# Designing a nanobody against a NIPSNAP family protein

The target is a NIPSNAP family protein from the Terrabacteria group. Its binding site combines a helical stretch, a loop and an exposed β-strand.

Target sequence: MVYELRVYRCMPGRKADVLTRFRDHTMGFFRKHGIHVVGFWETAVGELDELTYITRYESWEDREKKWGAFQADPEWHRVREKSHERGWLVEHIRTALLTATDFSPKV

Starting nanobody: QVQLVESGGGVVQPGRSLRLSCAASGSISSIITMGWYRQAPGKQRELVASIFVGNGYTNYADSVKGRFTISRDNSKNTMYLQMNSLKPEDTAVYYCYAYVTLRGGGGWETERAYWGQGTQVTVSS

Computed backbone of the complex, before any changes:
């Protein structure tokens, strides 16, 4: 099992739009492409324009296959580009690939 | 650093053509998407065209379908927008963008968009 941490820095005033795109669209594409989500979090104290989530994959190869298919999906590309018609949503995304410690609870 | 250099804007009469280009340079791990946005005075910035680098999939705003063509030259890391049958409503500042991955400080991967400075396109008689 490998995990990917993704931390979105949203453009000022655009966080609600980012959340709506996840709720209404991105989660559906994750299900379509077999991408398991561990969870989504908002920063309660700290940098408030952030959305954080973790995905899980069987392996590096599984991640490349599933995430690659998701990124290449023409329907997702249309949704993503349409969401930017009133300006860009996300300033940047930081990512890290993680492996669990032997004491980590199963997630 | 990533830089985008635009060229090809200008003043033309209705019905004429222009070709915009955008060259990307700098420390880029990979390019995910490149494209064009435009903004007319008093209006929101809108997508014109984009190309997904992985499979070449293109997307166009309805207002430009059939008139504009986006293309990319992988050997020069350059994107083009061929704009045919130009109309006064195409008058805007055109911005190229590239959505890329970078190796961030401390070992983080970073996904980010970079924008060109904009090039003016004016269509009037």
């Amino acid at each position: 099992m490998v995990y990917e941490l993704r931390v979105y820095r949203c453009m000022p005033g655009r966080k609600a739009d980012v959340l709506t795109r996840f709720r209404d669209h991105t989660m559906g594409f994750f299900r379509k492409h077999g991408i398991h989500v561990v969870g989504f979090w908002e920063t309660a104290v700290g940098e408030l324009d952030e959305l954080t989530y973790i995905t899980r994959y069987e392996s590096w190869e599984d991640r490349e296959k599933k995430w690659g298919a998701f990124q290449a999906d023409p329907e997702w590309h249309r949704v993503r580009e349409k969401s930017h018609e009133r300006g860009w949503l996300v300033e940047h995304i930081r990512t890290a690939l993680l492996t669990a410690t032997d004491f980590s609870p199963k997630v | 650093q990533v830089q985008l250099v635009e060229s090809g804007g200008g003043v033309v009469q209705p019905g004429r053509s222009l070709r915009l280009s955008c060259a990307a340079s700098g420390s880029i791990s990979s390019i995910i998407t490149m494209g064009w946005y435009r903004q007319a005075p008093g209006k929101q910035r809108e997508l014109v065209a984009s190309i997904f680098v992985g499979n070449g999939y293109t997307n166009y705003a309805d207002s430009v379908k059939g008139r504009f063509t986006i293309s990319r030259d992988n050997s020069k890391n350059t994107m083009y927008l061929q704009m045919n049958s130009l109309k006064p409503e195409d008058t805007a500042v055109y911005y190229c963008y590239a959505y890329v991955t970078l190796r961030g400080g401390g070992g983080w991967e970073t996904e980010r968009a970079y924008w060109g400075q904009g090039t003016q396109v004016t269509v009037s008689s």

Residues are numbered sequentially along each chain, without an antibody numbering scheme. The nanobody's CDR1 and CDR2 face the helical stretch around target H77, R80 and E81, while CDR3 runs along the strand from E91 to A96. Target W88 lies in the loop between them. All structures and binding effects here are predictions from computed models, not measurements.

Each mutant is built on the working design, the best so far, and compared with it.

## 1. T110L

According to the prediction, T110L binds about as well as the starting nanobody, which remains the working design. In CDR3, threonine packs against target H92, whereas leucine rests on R94. The swap trades one neighbor for another, and contacts from binder T33 to target R80 and binder Y37 to target W88 disappear.

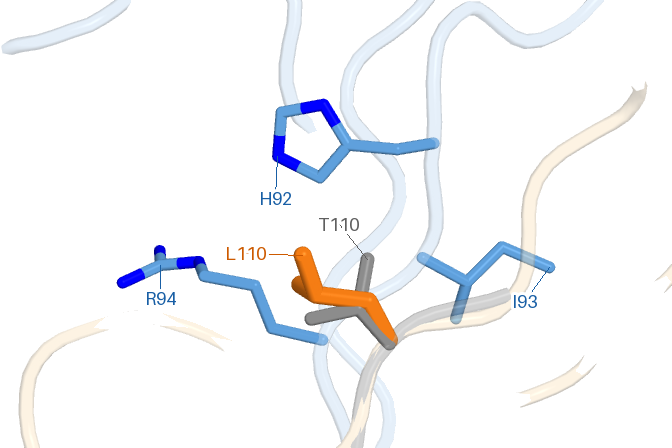
T110L beside target H92, I93 and R94, with the old side chain gray, the new one orange and target residues blue. Only one of the repeated predictions is pictured each time, with dashes for its possible hydrogen bonds; the description keeps to bonds found in a majority of the models.

## 2. T33L

Under T33L, predicted affinity falls sharply, and the swap is dropped. The CDR1 threonine hydrogen-bonds to target R80, which leucine's side chain cannot do. A larger, nonpolar group may suit this charged patch poorly, but the mutant yields no reliable pose to check.

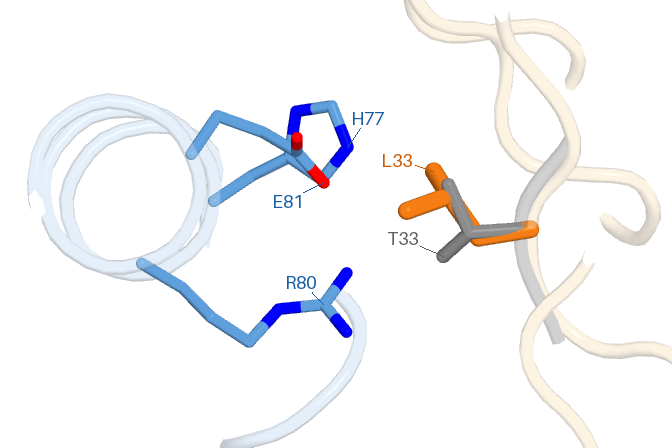
T33L laid onto the earlier design's pose, near target H77, R80 and E81.

## 3. E109I

E109I likely makes a better binder and becomes the working design. This CDR3 position hydrogen-bonds to target T95 through its backbone both before and after the swap, while binder T33 loses its bond to target R80. The contacts therefore do not explain the gain. Isoleucine's preference for extended backbones may favor pairing with the target strand.

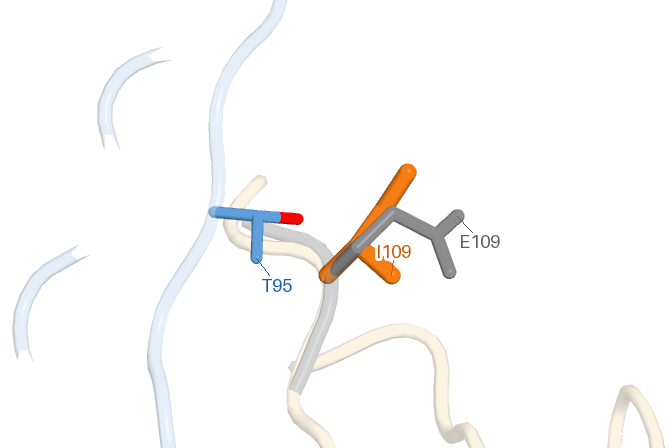
E109I beside target T95.

## 4. Y99L

The Y99L mutant is predicted to bind more weakly and is set aside. Tyrosine in CDR3 packs against target W88, but leucine only grazes R80. The bond from binder T33 to target R80 returns, apparently without making up for the lost aromatic packing.

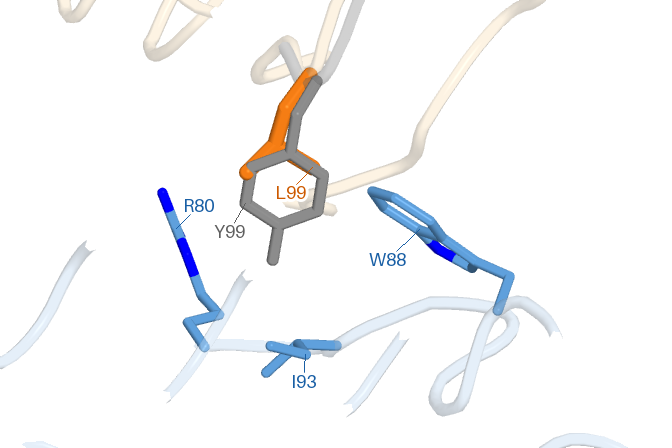
Y99L near target R80, W88 and I93.

## 5. Y97G

With Y97G, modelled affinity drops steeply, so tyrosine stays. This CDR3 residue hydrogen-bonds to target E81 and packs on W88, linking helix and loop. Glycine removes the side chain and may also loosen the base of CDR3. No dependable pose emerges to separate these effects.

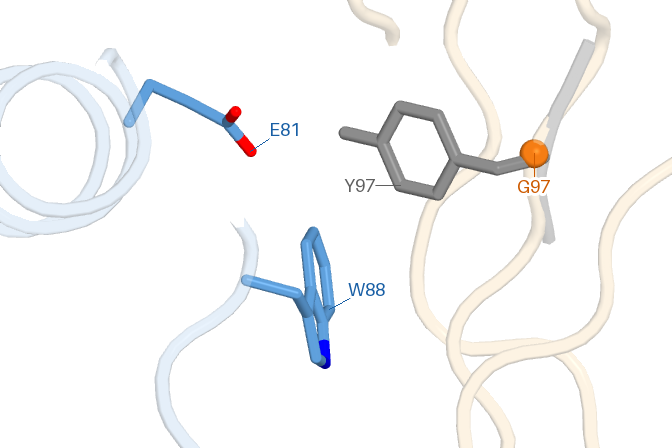
Y97G laid onto the earlier design's pose, near target E81 and W88.

## 6. T33E+T110I

T33E+T110I is likely a stronger binder, and both swaps enter the working design. Binder T33 only brushes target R80 and E81, whereas glutamate forms a salt bridge with R80. Isoleucine at 110 keeps the packing on target H92 and adds R94, although binder Y37 leaves target W88. Charge pairing and broader packing are both plausible contributors, and this mutant cannot separate them.

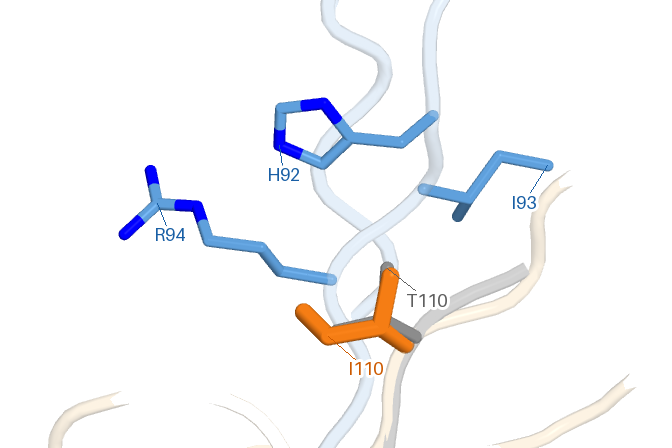
T110I beside target H92, I93 and R94.

## 7. F52Y+I110T

The prediction has F52Y+I110T binding less well, and neither swap is kept. In CDR2, phenylalanine packs on target Q71, A72 and H77. Tyrosine gives up A72 but hydrogen-bonds to H77 and R80, while threonine at 110 loses target R94. Binder L47 and Y57 also gain contacts. Either swap could be responsible, but added hydrogen bonds evidently do not guarantee a better design.

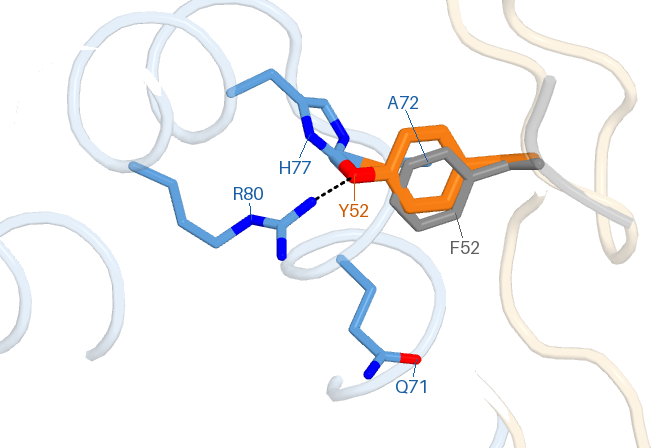
F52Y among target Q71, A72, H77 and R80.

## 8. I110Q

Under I110Q, expected affinity declines, so isoleucine is retained. Glutamine still packs against target H92 but no longer against R94. This single swap suggests that a nonpolar side chain spanning both residues is useful, perhaps because it covers the histidine ring and the hydrocarbon portion of the arginine.

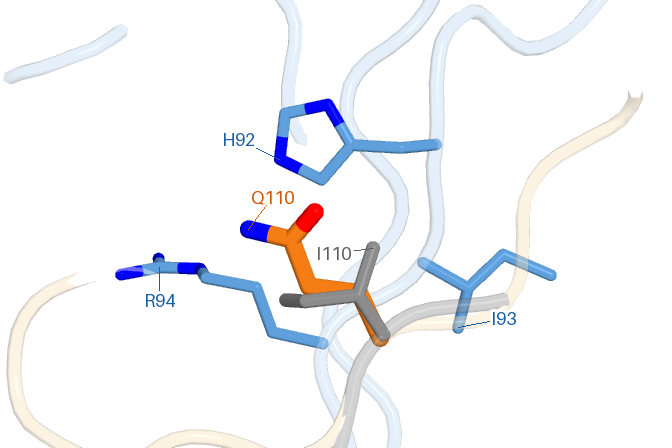
I110Q beside target H92, I93 and R94.

## 9. Y57F

Y57F is likely on par with the working design, which stays unchanged. Both rings pack against target P74 from CDR2, so the tyrosine hydroxyl seems to add little in this pose.

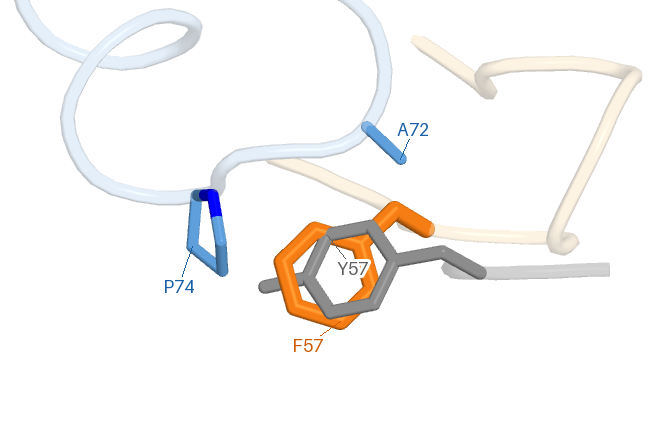
Y57F near target A72 and P74.

## 10. F52I+E111S

F52I+E111S is predicted to bind more weakly and is not adopted. Isoleucine at 52 keeps target A72 and H77 but loses Q71. In CDR3, serine at 111 preserves the backbone bond to target I93 and packs against it, but cannot replace glutamate's salt bridge to R6. Losing that charge pair is a reasonable explanation, although the accompanying swap prevents a firm assignment.

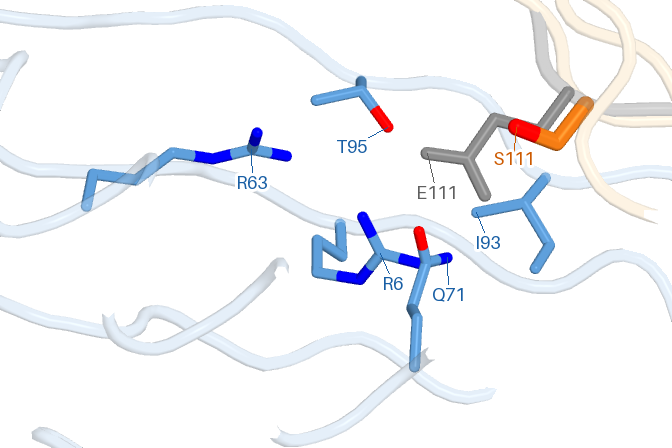
E111S with target R6, R63, Q71, I93 and T95.

## 11. W108Q

With W108Q, computed affinity hardly moves, and the working design keeps tryptophan. Its rings lie across target L5, R94, T95 and A96, while glutamine touches only R94. Binder F52 also leaves target A72, and binder I109 loses a bond to target T95. The contacts do not explain this tolerance, a reminder that a broad footprint need not be essential.

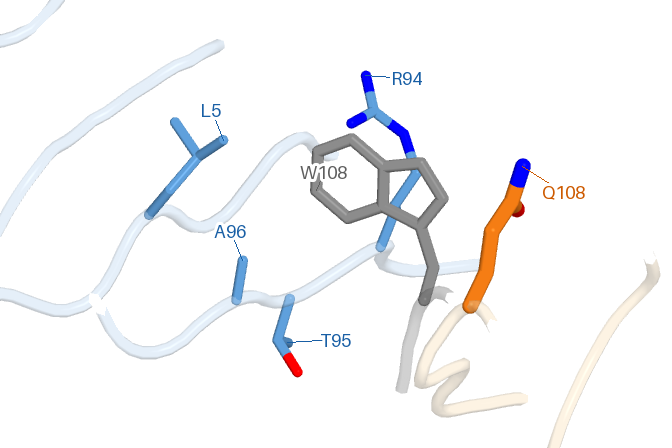
W108Q beside target L5, R94, T95 and A96.

## 12. R112K

R112K likely matches the working design and is not carried forward. Like arginine, lysine at this CDR3 position forms a salt bridge with target E91 and packs on H92. Arginine's additional hydrogen bond to H92 appears dispensable.

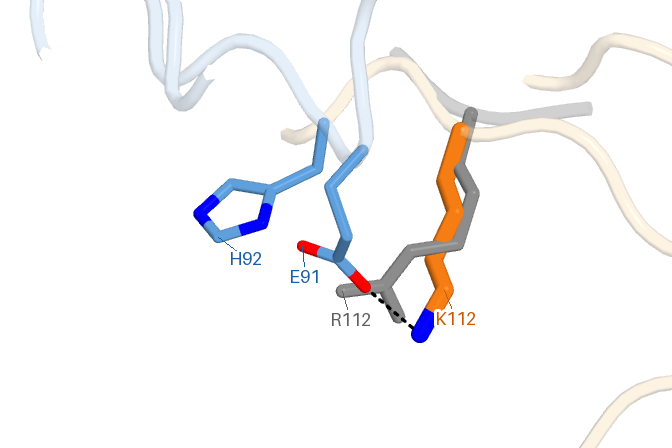
R112K beside target E91 and H92.

## 13. E33V+I110Y

According to the prediction, E33V+I110Y binds far worse, and both swaps are discarded. Valine cannot form glutamate's salt bridge to target R80, and tyrosine brings a bulky ring to where isoleucine packs on target H92 and R94. The pose is too uncertain to read new contacts. The result echoes T33L, though either swap may contribute.

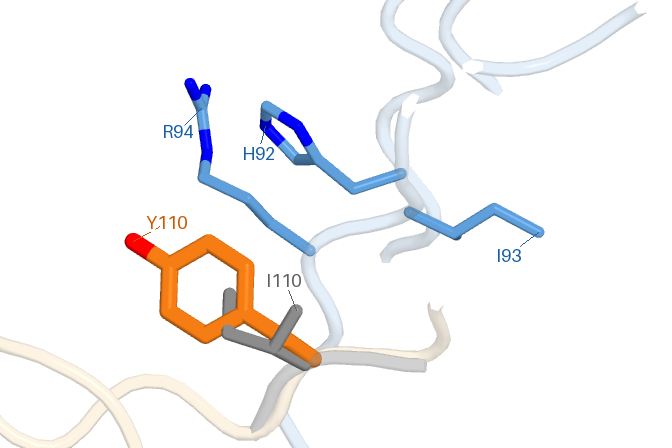
I110Y near target H92, I93 and R94.

## 14. F52H

Under F52H, predicted affinity stays about level, and phenylalanine remains. Histidine keeps the packing on target Q71 but loses A72 and H77. Those contacts seem to matter little, hinting that the partner swaps may account for the declines seen with F52Y and F52I.

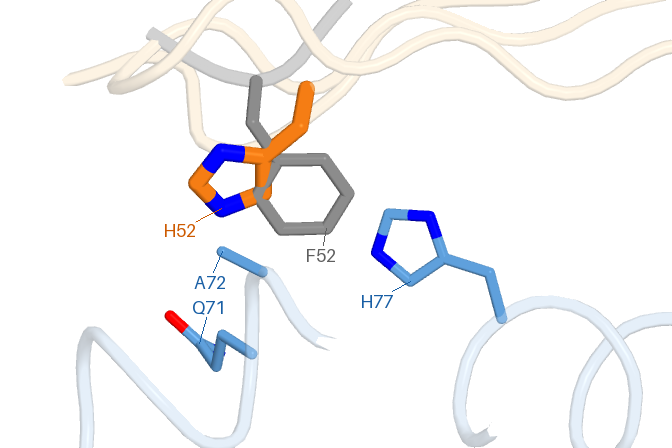
F52H near target Q71, A72 and H77.

## 15. I109T+I110F

I109T+I110F is likely a poorer binder, so both isoleucines stay. Threonine maintains the backbone bonds to target T95, and phenylalanine still packs on H92 and R94. The contacts leave the decline unexplained. Greater polarity at 109 or a less suitable shape at 110 could be involved.

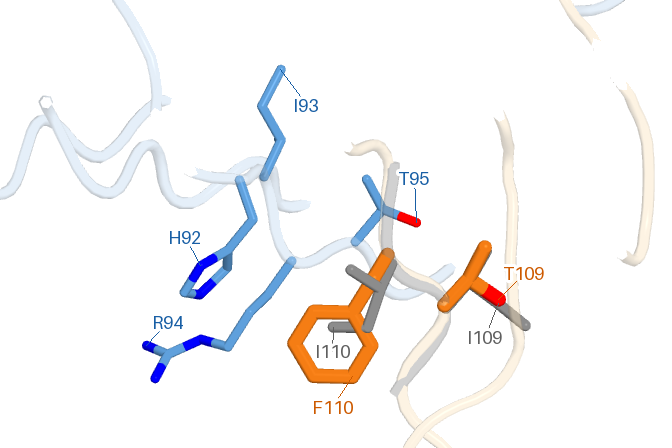
I109T+I110F along target H92, I93, R94 and T95.

## 16. S50P

The S50P mutant is predicted to bind better and becomes the working design. By this stage the CDR2 serine has no stable contact with the target, whereas proline packs against E81. The framework also engages the target loop: binder Y37 packs on G87, and binder L47 packs on E85 and forms a backbone hydrogen bond with it. Meanwhile, binder F52 and Y57 release target A72 and P74, respectively. The gain may thus reflect a shift in how the nanobody sits as well as proline's own contact.

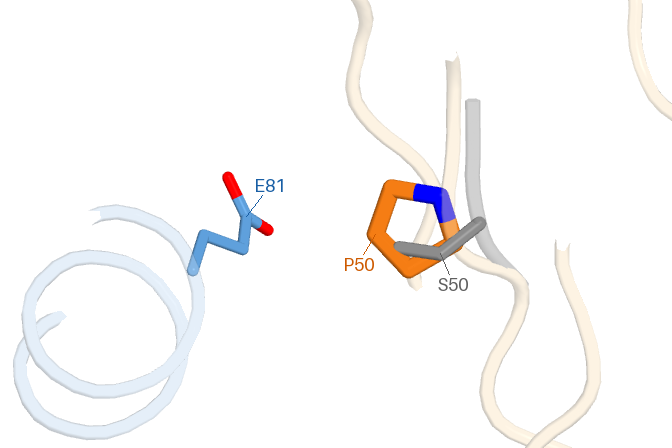
S50P beside target E81, with the old binder laid onto the new pose.

## 17. Y99V

With Y99V, modelled affinity falls, and the swap is not kept. Valine still touches target W88, and binder E111 gains packing on target I93, but the new framework contacts with target E85 and G87 vanish. Taken with Y99L, this suggests that a smaller aliphatic side chain cannot substitute for the tyrosine ring, even when it reaches W88.

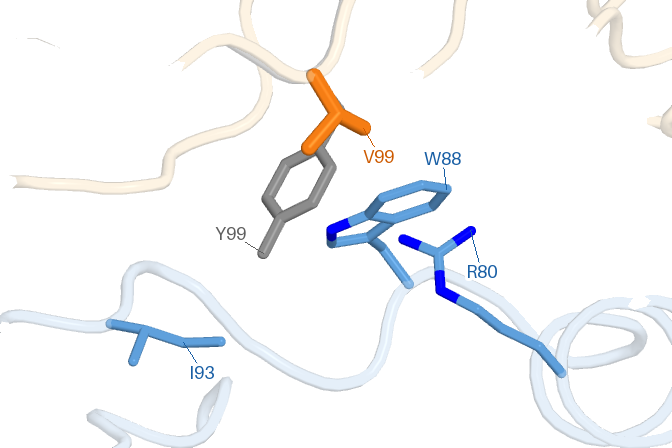
Y99V near target R80, W88 and I93.

## What the target wants from a binder

The best design carries T33E+S50P+E109I+T110I. It is predicted to bind far better than the starting nanobody, and its interface is modelled with confidence.

Final sequence: QVQLVESGGGVVQPGRSLRLSCAASGSISSIIEMGWYRQAPGKQRELVAPIFVGNGYTNYADSVKGRFTISRDNSKNTMYLQMNSLKPEDTAVYYCYAYVTLRGGGGWIIERAYWGQGTQVTVSS

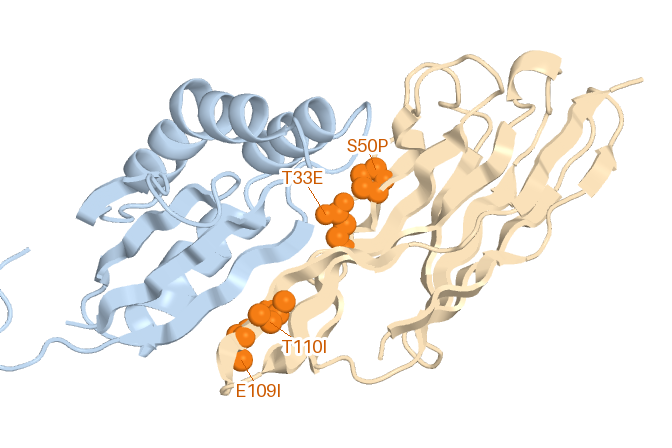
The final complex, with the target pale blue, the binder pale orange and side chains that differ from the start shown as orange spheres.

Along the target strand, the predictions favor backbone pairing from binder 109 and 111, with isoleucine at 109 and another at 110 covering target H92 and R94. Complementary charges accompany this pairing: binder E111 meets target R6, and arginine or lysine at binder 112 meets target E91.

At the helix and loop, they favor glutamate at binder 33 opposite target R80, proline at 50 against target E81, and tyrosines at 97 and 99 against target W88. Binder 52, 57 and 108 appear more forgiving, accepting histidine, phenylalanine and glutamine, respectively, before S50P is added.

The predictions argue against aliphatic residues at binder 33 or 99, glycine at 97 and glutamine at 110. Aromatic rings at 110 and loss of the charge at 111 also look unpromising, although that evidence comes only from paired swaps.